A glutamate on one strand of the target, a DUF2299 domain-containing protein from Sulfolobaceae, sits beside a run of hydrophobic side chains. The binder, a nanobody, meets it with CDR1 and CDR2, while CDR3 reaches across neighbouring strands and loops. All structures and binding effects here are computed, and none has been tested experimentally.

Target sequence: MTLDQEITEWVKELGMKVEKLEGNNFFQIKVTPPLGGPSVAILRPKMEDTYYIFTIVVDIDVETQLKVLRQIMLDLMRMNVEFFLTPQGKPDKLHLARLVFADGLTKNQMLENLTLVKNAAYLAITWLKNGEDLQ

Starting nanobody: QVQLVESGGGLVQAGGSLRLSCAASGSIGMFEITGWYRQAPGKQRELVATILSMGRTYYADSVKGRFTISRDNAKNTVYLQMNSLKPEDTAVYYCRHLLMDGLDVSDYWGQGTQVTVSS

Modelled complex:
Amino acid sequence: MTLDQEITEWVKELGMKVEKLEGNNFFQIKVTPPLGGPSVAILRPKMEDTYYIFTIVVDIDVETQLKVLRQIMLDLMRMNVEFFLTPQGKPDKLHLARLVFADGLTKNQMLENLTLVKNAAYLAITWLKNGEDLQ
Amino acid sequence: QVQLVESGGGLVQAGGSLRLSCAASGSIGMFEITGWYRQAPGKQRELVATILSMGRTYYADSVKGRFTISRDNAKNTVYLQMNSLKPEDTAVYYCRHLLMDGLDVSDYWGQGTQVTVSS
């Protein structure tokens, strides 16, 4: 059983919904927690790659949410995730990402990294909802 | 399109140092995962070091403490400083950029630069 297959089985054992994604990556699935919350994409771009990319994309509106976005980014700097905005100029997406190395990866480590990315997304989404109320 | 040009390879005696450069052109406004890979004759290509857009780095165990990956954003260039070189570091070294926009991943490789470490 490949690690791709093991990851797929681990997320199913944890009760998550698994969907295969269309695209140019060798391995790409979307996993959704059973009680709701943001879905996480798990990607491995090429067969020979030795890491996975766990990622979530959150919709944003920089023109109306600038102050709350600054706060989100300050909070994210304390978390162990990569984050970036696209496109340049007028971003409309906040990306959250984590590289997860395949060597020695366990089910618990996979879950920890899923949880890290999901919690970062939840933090951002919650701020965006609360920031709209303060406008 | 992104184009990657490696430089800085060459012949060096064991214990010596080299600094590899990977200059990128054409990449704009995406999350970048830049890595150095190497391939010795008869072996599979292996990851040596990775640097992420926010500066977080990762190293293969075989090079930890000896190699340092860094980035100069003004020059759009990623470096691999290789110290305490050993004959087993002899390989062609490749620079790789992964550019992400959500699920869209673009993968670019340089042509490679030879590093030869003599006994």

Numbering is sequential along each chain, not by an antibody scheme. Each variant is made from the working design, the best so far, and compared with it.

Problem: Categorise Phe31Ile + Met54Asn + Leu103Thr: affinity-enhancing, affinity-reducing or affinity-neutral?

Solution: Strongly affinity-reducing, as predicted. In CDR1, Ile31 trades target Glu82 for Leu99. In CDR2, Asn54 loses target Phe83, and in CDR3, Thr103 loses target Leu21. Binder Arg56 also gives up its bonds to target Asn80 and Glu82. No single change can be blamed.

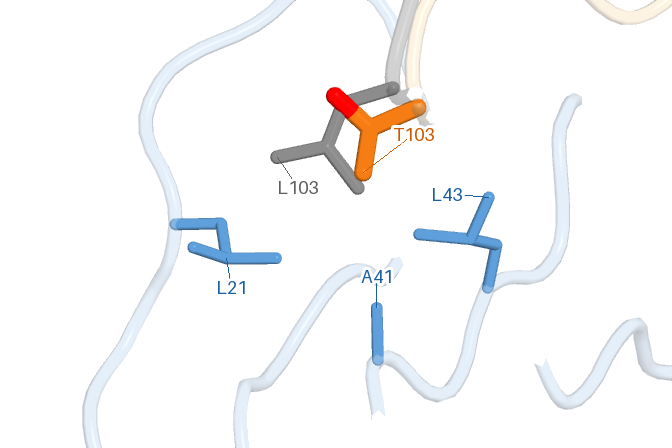
Leu103Thr near target Leu21, Ala41 and Leu43, with the old side chain gray, the new one orange and target residues blue. Throughout, dashed lines are the polar contacts of just the one model drawn; the text follows the consensus of the predictions, so the two can differ.

Problem: Is Phe31Glu + Leu52Tyr + Arg56Ile + Gly102Ser worse at binding than the working design?

Solution: Yes, it is predicted to be far worse, with no reliable binding arrangement. Binder Phe31, Leu52 and Arg56 originally surround target Glu82. Adding a negative charge there while removing a positive one plausibly hurts.

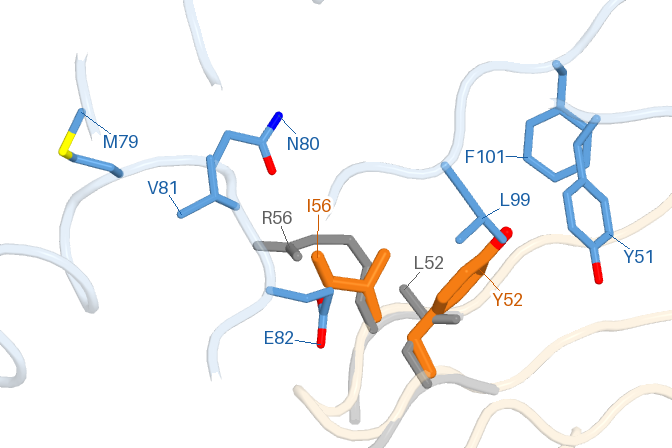
Arg56Ile and Leu52Tyr, overlaid on the earlier pose, near target Asn80, Glu82 and Leu99.

Problem: Should I expect Leu52Lys + Leu98Met + Gly102Glu to leave binding intact, or change it?

Solution: Expect a large change for the worse. The nanobody shifts: Lys52 loses target Leu99, Met98 leaves target Tyr51 for Phe84, and Glu102 lacks glycine's backbone hydrogen bond to target His95. Lysine beside target Glu82 looks complementary, but forms no salt bridge.

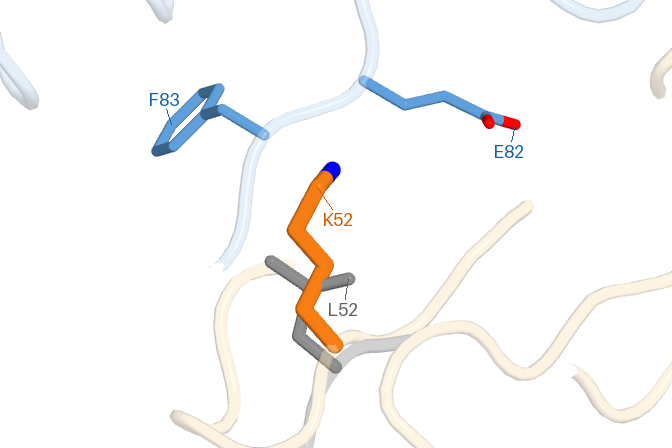
Leu52Lys near target Glu82 and Phe83, with the old binder overlaid on the new pose.

Problem: How would you categorise the affinity effect of Asp101Thr?

Solution: Roughly neutral in the prediction, so the working design stays. This CDR3 aspartate only grazes target Thr86 and His95, and threonine finds no lasting partner, so little seems at stake. Elsewhere, binder Met54 gains target Met77, while binder Arg56 loses its hydrogen bond to target Asn80.

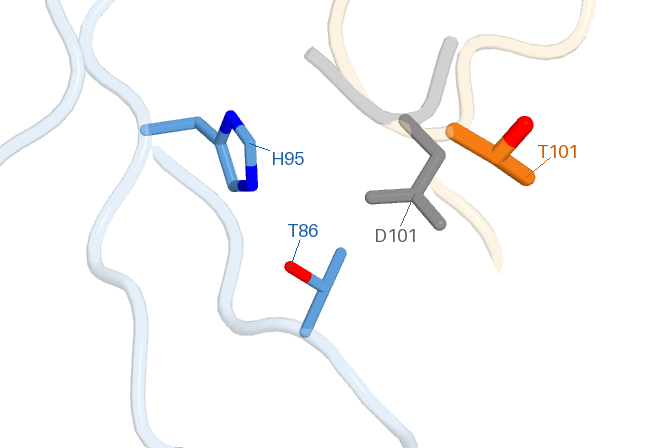
Asp101Thr beside target Thr86 and His95.

Problem: Is the Met54Asn variant a worse binder?

Solution: Yes, its modelled binding is worse. Asparagine keeps the backbone hydrogen bond to target Glu82 and adds a side-chain one, but loses methionine's packing against target Phe83. Hydrophobic contact seems worth more here than the extra polar bond.

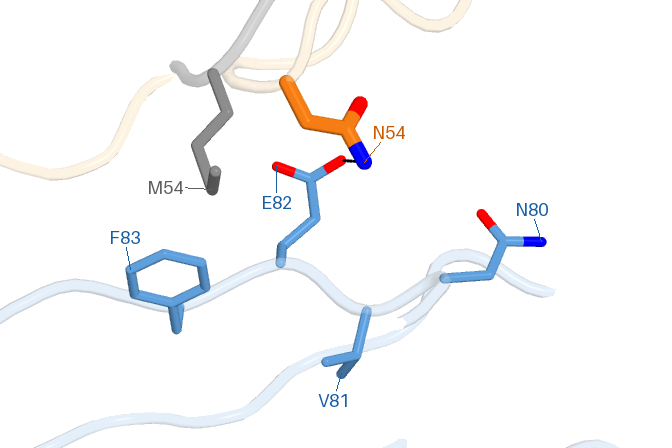
Met54Asn near target Glu82 and Phe83.

Problem: Should I expect Arg96His to preserve binding or alter it?

Solution: Expect it to become much worse, with no dependable pose. Arg96 in CDR3 forms a salt bridge with Asp49 on a target loop. Histidine is shorter and mostly uncharged, so this lone change suggests that the bridge anchors the nanobody.

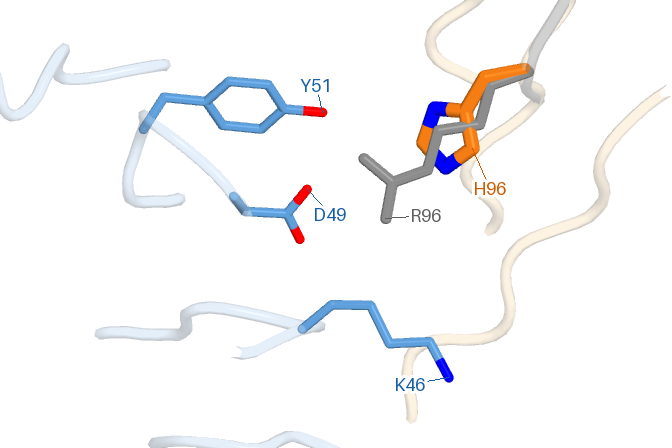
Arg96His, overlaid on the earlier pose, near target Lys46, Asp49 and Tyr51.

Problem: Does Phe31Asp + Gly102Lys + Val105Met enhance affinity, reduce it or neither?

Solution: It sharply reduces predicted affinity. Asp31 trades target Glu82 for Thr86, placing a charge against target Phe84, and Lys102 loses the backbone bond to target His95. Met105 in CDR3 keeps valine's contacts and adds target Ile53, apparently too little to compensate.

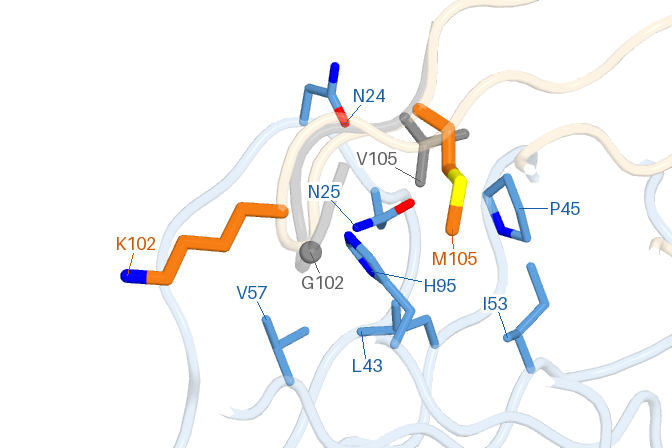
Val105Met and Gly102Lys near target Pro45, Ile53, Val57 and His95.

Problem: Is Met30Gly worse at binding than the working design?

Solution: No, it is predicted to be better, and becomes the working design. The CDR1 methionine has no stable partner, whereas glycine lightly brushes target Phe84 and Thr86, and binder Ile33 gains target Tyr51. Removing an idle side chain may let the loop settle closer.

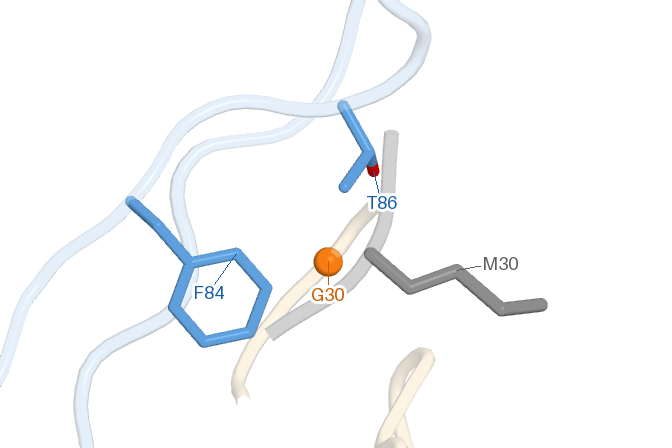
Met30Gly beside target Phe84 and Thr86.

Problem: Should I expect binding to stay intact with Arg56Thr + Leu98Val + Gly102Met + Leu103Lys?

Solution: No, expect it to worsen greatly, and no convincing pose emerges. The changes remove Arg56's salt bridge with target Glu82, shorten the leucine on target Pro45 and Tyr51, and put a charge where Leu103 meets target Leu21 and Leu43. Any could contribute.

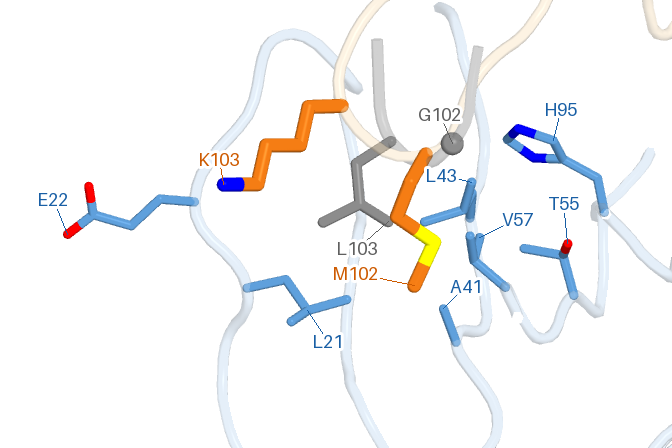
Leu103Lys and Gly102Met near target Leu21, Leu43, Val57 and His95.

Problem: Which affinity category fits Phe31Leu + Tyr58Asp + Arg96His + Gly102Glu?

Solution: Strongly reducing, by prediction, with the binder's placement uncertain. Arg96His is damaging even alone, and the variant also removes the CDR2 ring resting on target Phe101. Little can be learned about Leu31.

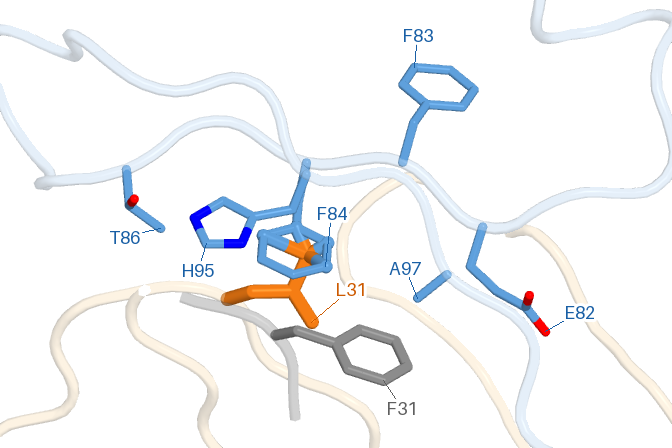
Phe31Leu near target Glu82, Phe84 and His95.

Problem: Is Arg96Phe + Met100Leu + Gly102Asn + Leu103Tyr the worse binder?

Solution: Yes, far worse in the model. Tyr103 spreads over target Leu21, Ala41, Thr55 and Val57, while Leu100 loosens methionine's hold on target Ile53 and Thr55. Phe96 cannot bridge to target Asp49, and Asn102 drops the bond to target His95. Those polar losses probably outweigh the added packing.

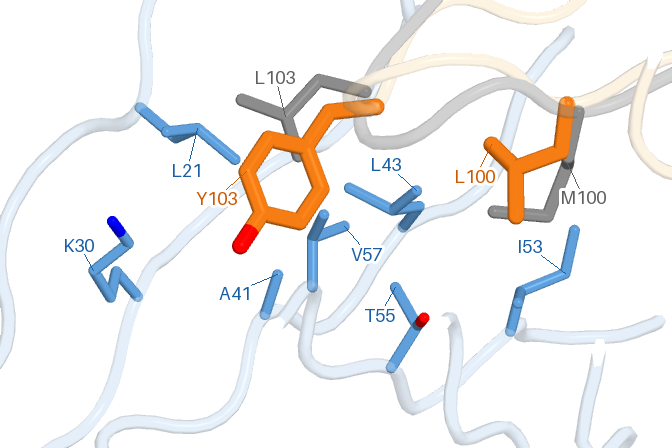
Leu103Tyr and Met100Leu near target Leu21, Ala41, Ile53 and Thr55.

Problem: Should I expect Phe31Ile alone to leave binding intact?

Solution: No, expect a change for the worse. Isoleucine keeps target Glu82 and Phe84 and adds His95 and Ala97, though binder Ile33 loses target Tyr51. These contacts do not clearly explain the decline.

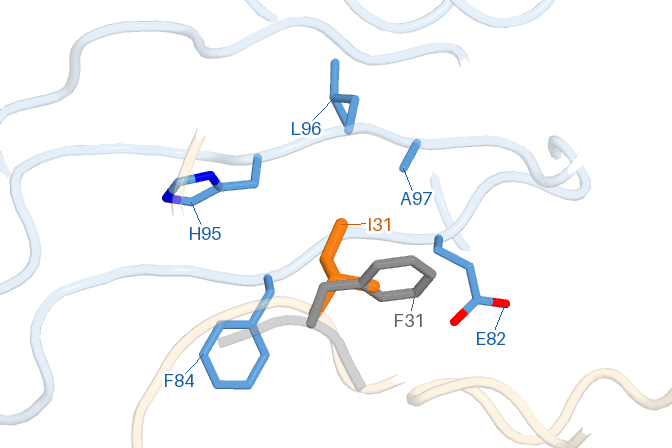
Phe31Ile among target Glu82, Phe84, His95 and Ala97.

Problem: Categorise the affinity effect of Phe31Ile + Met54Leu + Met100Leu + Leu103Thr.

Solution: Predicted to be affinity-enhancing, and all four changes carry forward. Ile31 leaves target Phe84 but gains Phe83, His95, Leu96 and Ala97. Leu54 preserves the packing on target Phe83 that asparagine loses, and binder Ser53 gains a backbone bond to target Glu82. Leu100 and Thr103 pack less than their predecessors. Since Phe31Ile alone is unfavorable, its effect seems to depend on its companions.

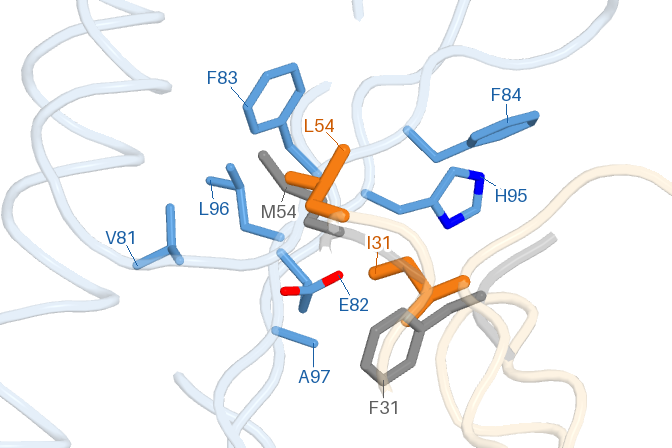
Phe31Ile and Met54Leu near target Glu82, Phe83, His95 and Ala97.

Problem: Is Tyr58Trp + Arg96Gln + Leu98Val worse at binding than the new working design?

Solution: Yes, computed binding is much worse. Trp58 still rests on target Phe101, but the shorter Val98 hardly reaches target Tyr51, and neutral Gln96 loses the bridge to target Asp49. That loss is the likeliest cause, given Arg96His.

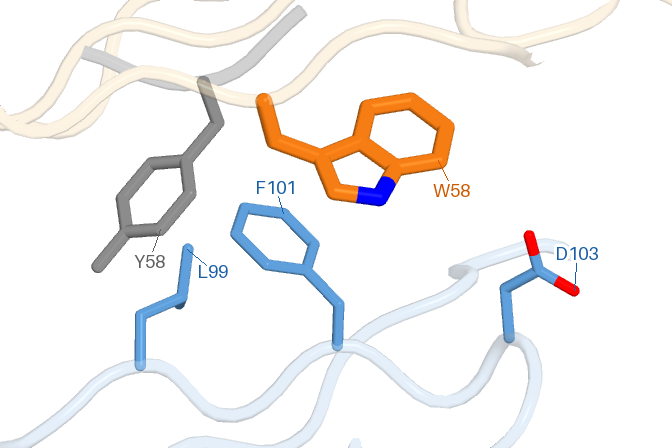
Tyr58Trp near target Leu99, Phe101 and Asp103.

Problem: Should I expect Gly30Leu + Arg96Tyr + Leu98Val + Asp101Thr to alter binding?

Solution: Yes, expect it to be far worse, without a trustworthy pose. Bulk returns near target Phe84, the side chain on target Tyr51 shrinks, and target Asp49 loses its arginine partner. Asp101Thr, neutral earlier, is the least likely culprit.

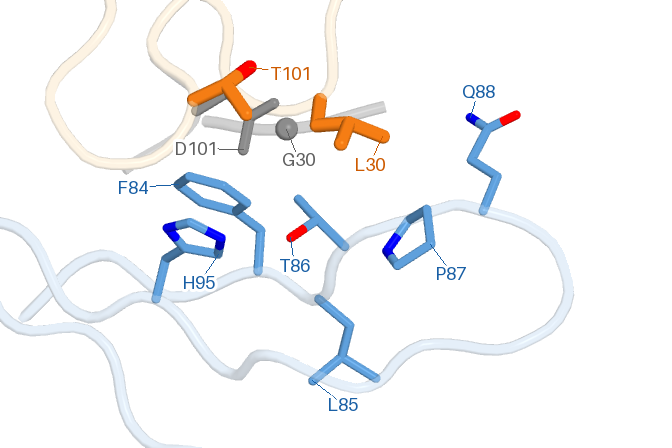
Gly30Leu and Asp101Thr near target Phe84, Thr86 and His95.

Problem: Is Gly30Met + Arg96Tyr + Leu100Glu enhancing, reducing or neutral for affinity?

Solution: Heavily reducing, as modelled, and the pose is unresolved. It reverses the helpful glycine change, removes the bridge to target Asp49 and brings a carboxylate toward hydrophobic target Leu43, Ile53 and Ala97. Each is a plausible cost.

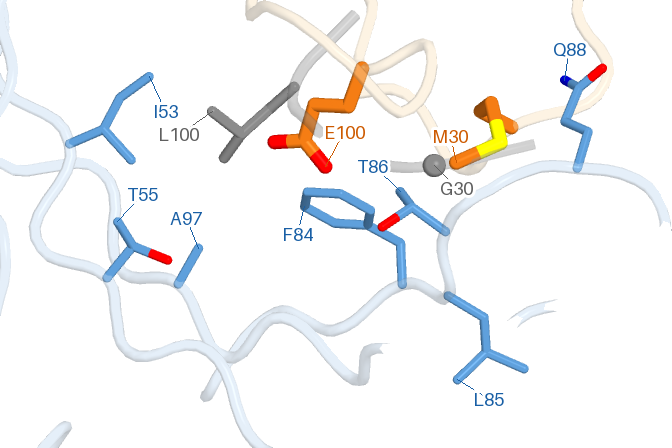
Leu100Glu and Gly30Met near target Ile53, Thr55, Phe84 and Ala97.

Problem: Is Gly29Asp + Asp101Arg + Asp104Arg worse at binding than the working design?

Solution: No, it is predicted to be better, and all three changes are kept. Arg101 lies against target Thr86 and His95, where aspartate only skims His95. Asp29 stays peripheral near target Phe84, as does Arg104 near target Asn24. Binder Ile31 regains target Phe84, Leu54 reaches target Met77, and Ser53 adds a hydrogen bond to target Glu82. Arginine's reach may help, but no variant isolates it.

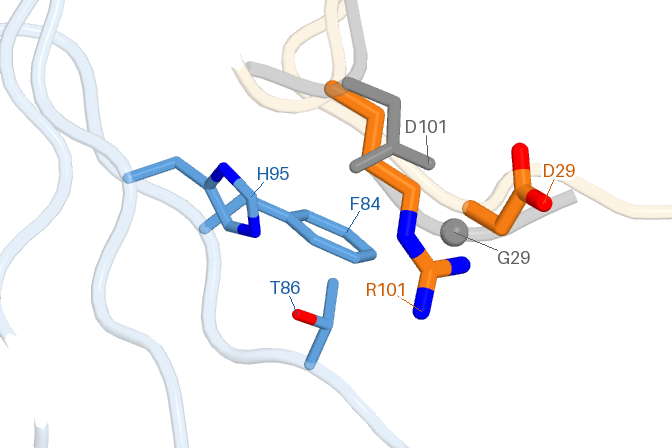
Asp101Arg and Gly29Asp near target Phe84, Thr86 and His95.

The best design overall carries Gly29Asp + Met30Gly + Phe31Ile + Met54Leu + Met100Leu + Asp101Arg + Leu103Thr + Asp104Arg. It is predicted to bind far better than the start, with a confidently modelled interface.

Final nanobody: QVQLVESGGGLVQAGGSLRLSCAASGSIDGIEITGWYRQAPGKQRELVATILSLGRTYYADSVKGRFTISRDNAKNTVYLQMNSLKPEDTAVYYCRHLLLRGTRVSDYWGQGTQVTVSS

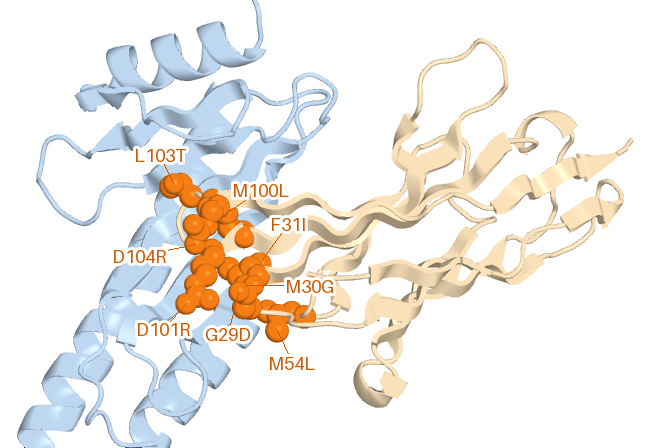
The final complex, with the target pale blue, the binder pale orange and side chains that differ from the start as orange spheres.

The predictions favor, above all, an arginine at binder position 96 facing target Asp49: every variant replacing it fares far worse. Around target Glu82 and Phe83, they favor hydrogen bonds from binder positions 53 and 54, with a hydrophobic side chain at 54. Hydrophobic residues at binder positions 31, 33, 52 and 98 cover the target's strands, and Tyr58 supplies a ring for target Phe101. Isoleucine at 31 is favored only alongside other changes.

Glycine suits binder position 30, and a long arginine is compatible with 101. Binder Gly102, Thr103 and Val105 make backbone bonds to target His95, Asn25 and Asn24, while binder Asp107 pairs with target Lys46. The predictions discourage replacing Gly102, shortening Leu98, or putting charges at binder positions 31, 52, 100 and 103, although that evidence comes only from combined changes.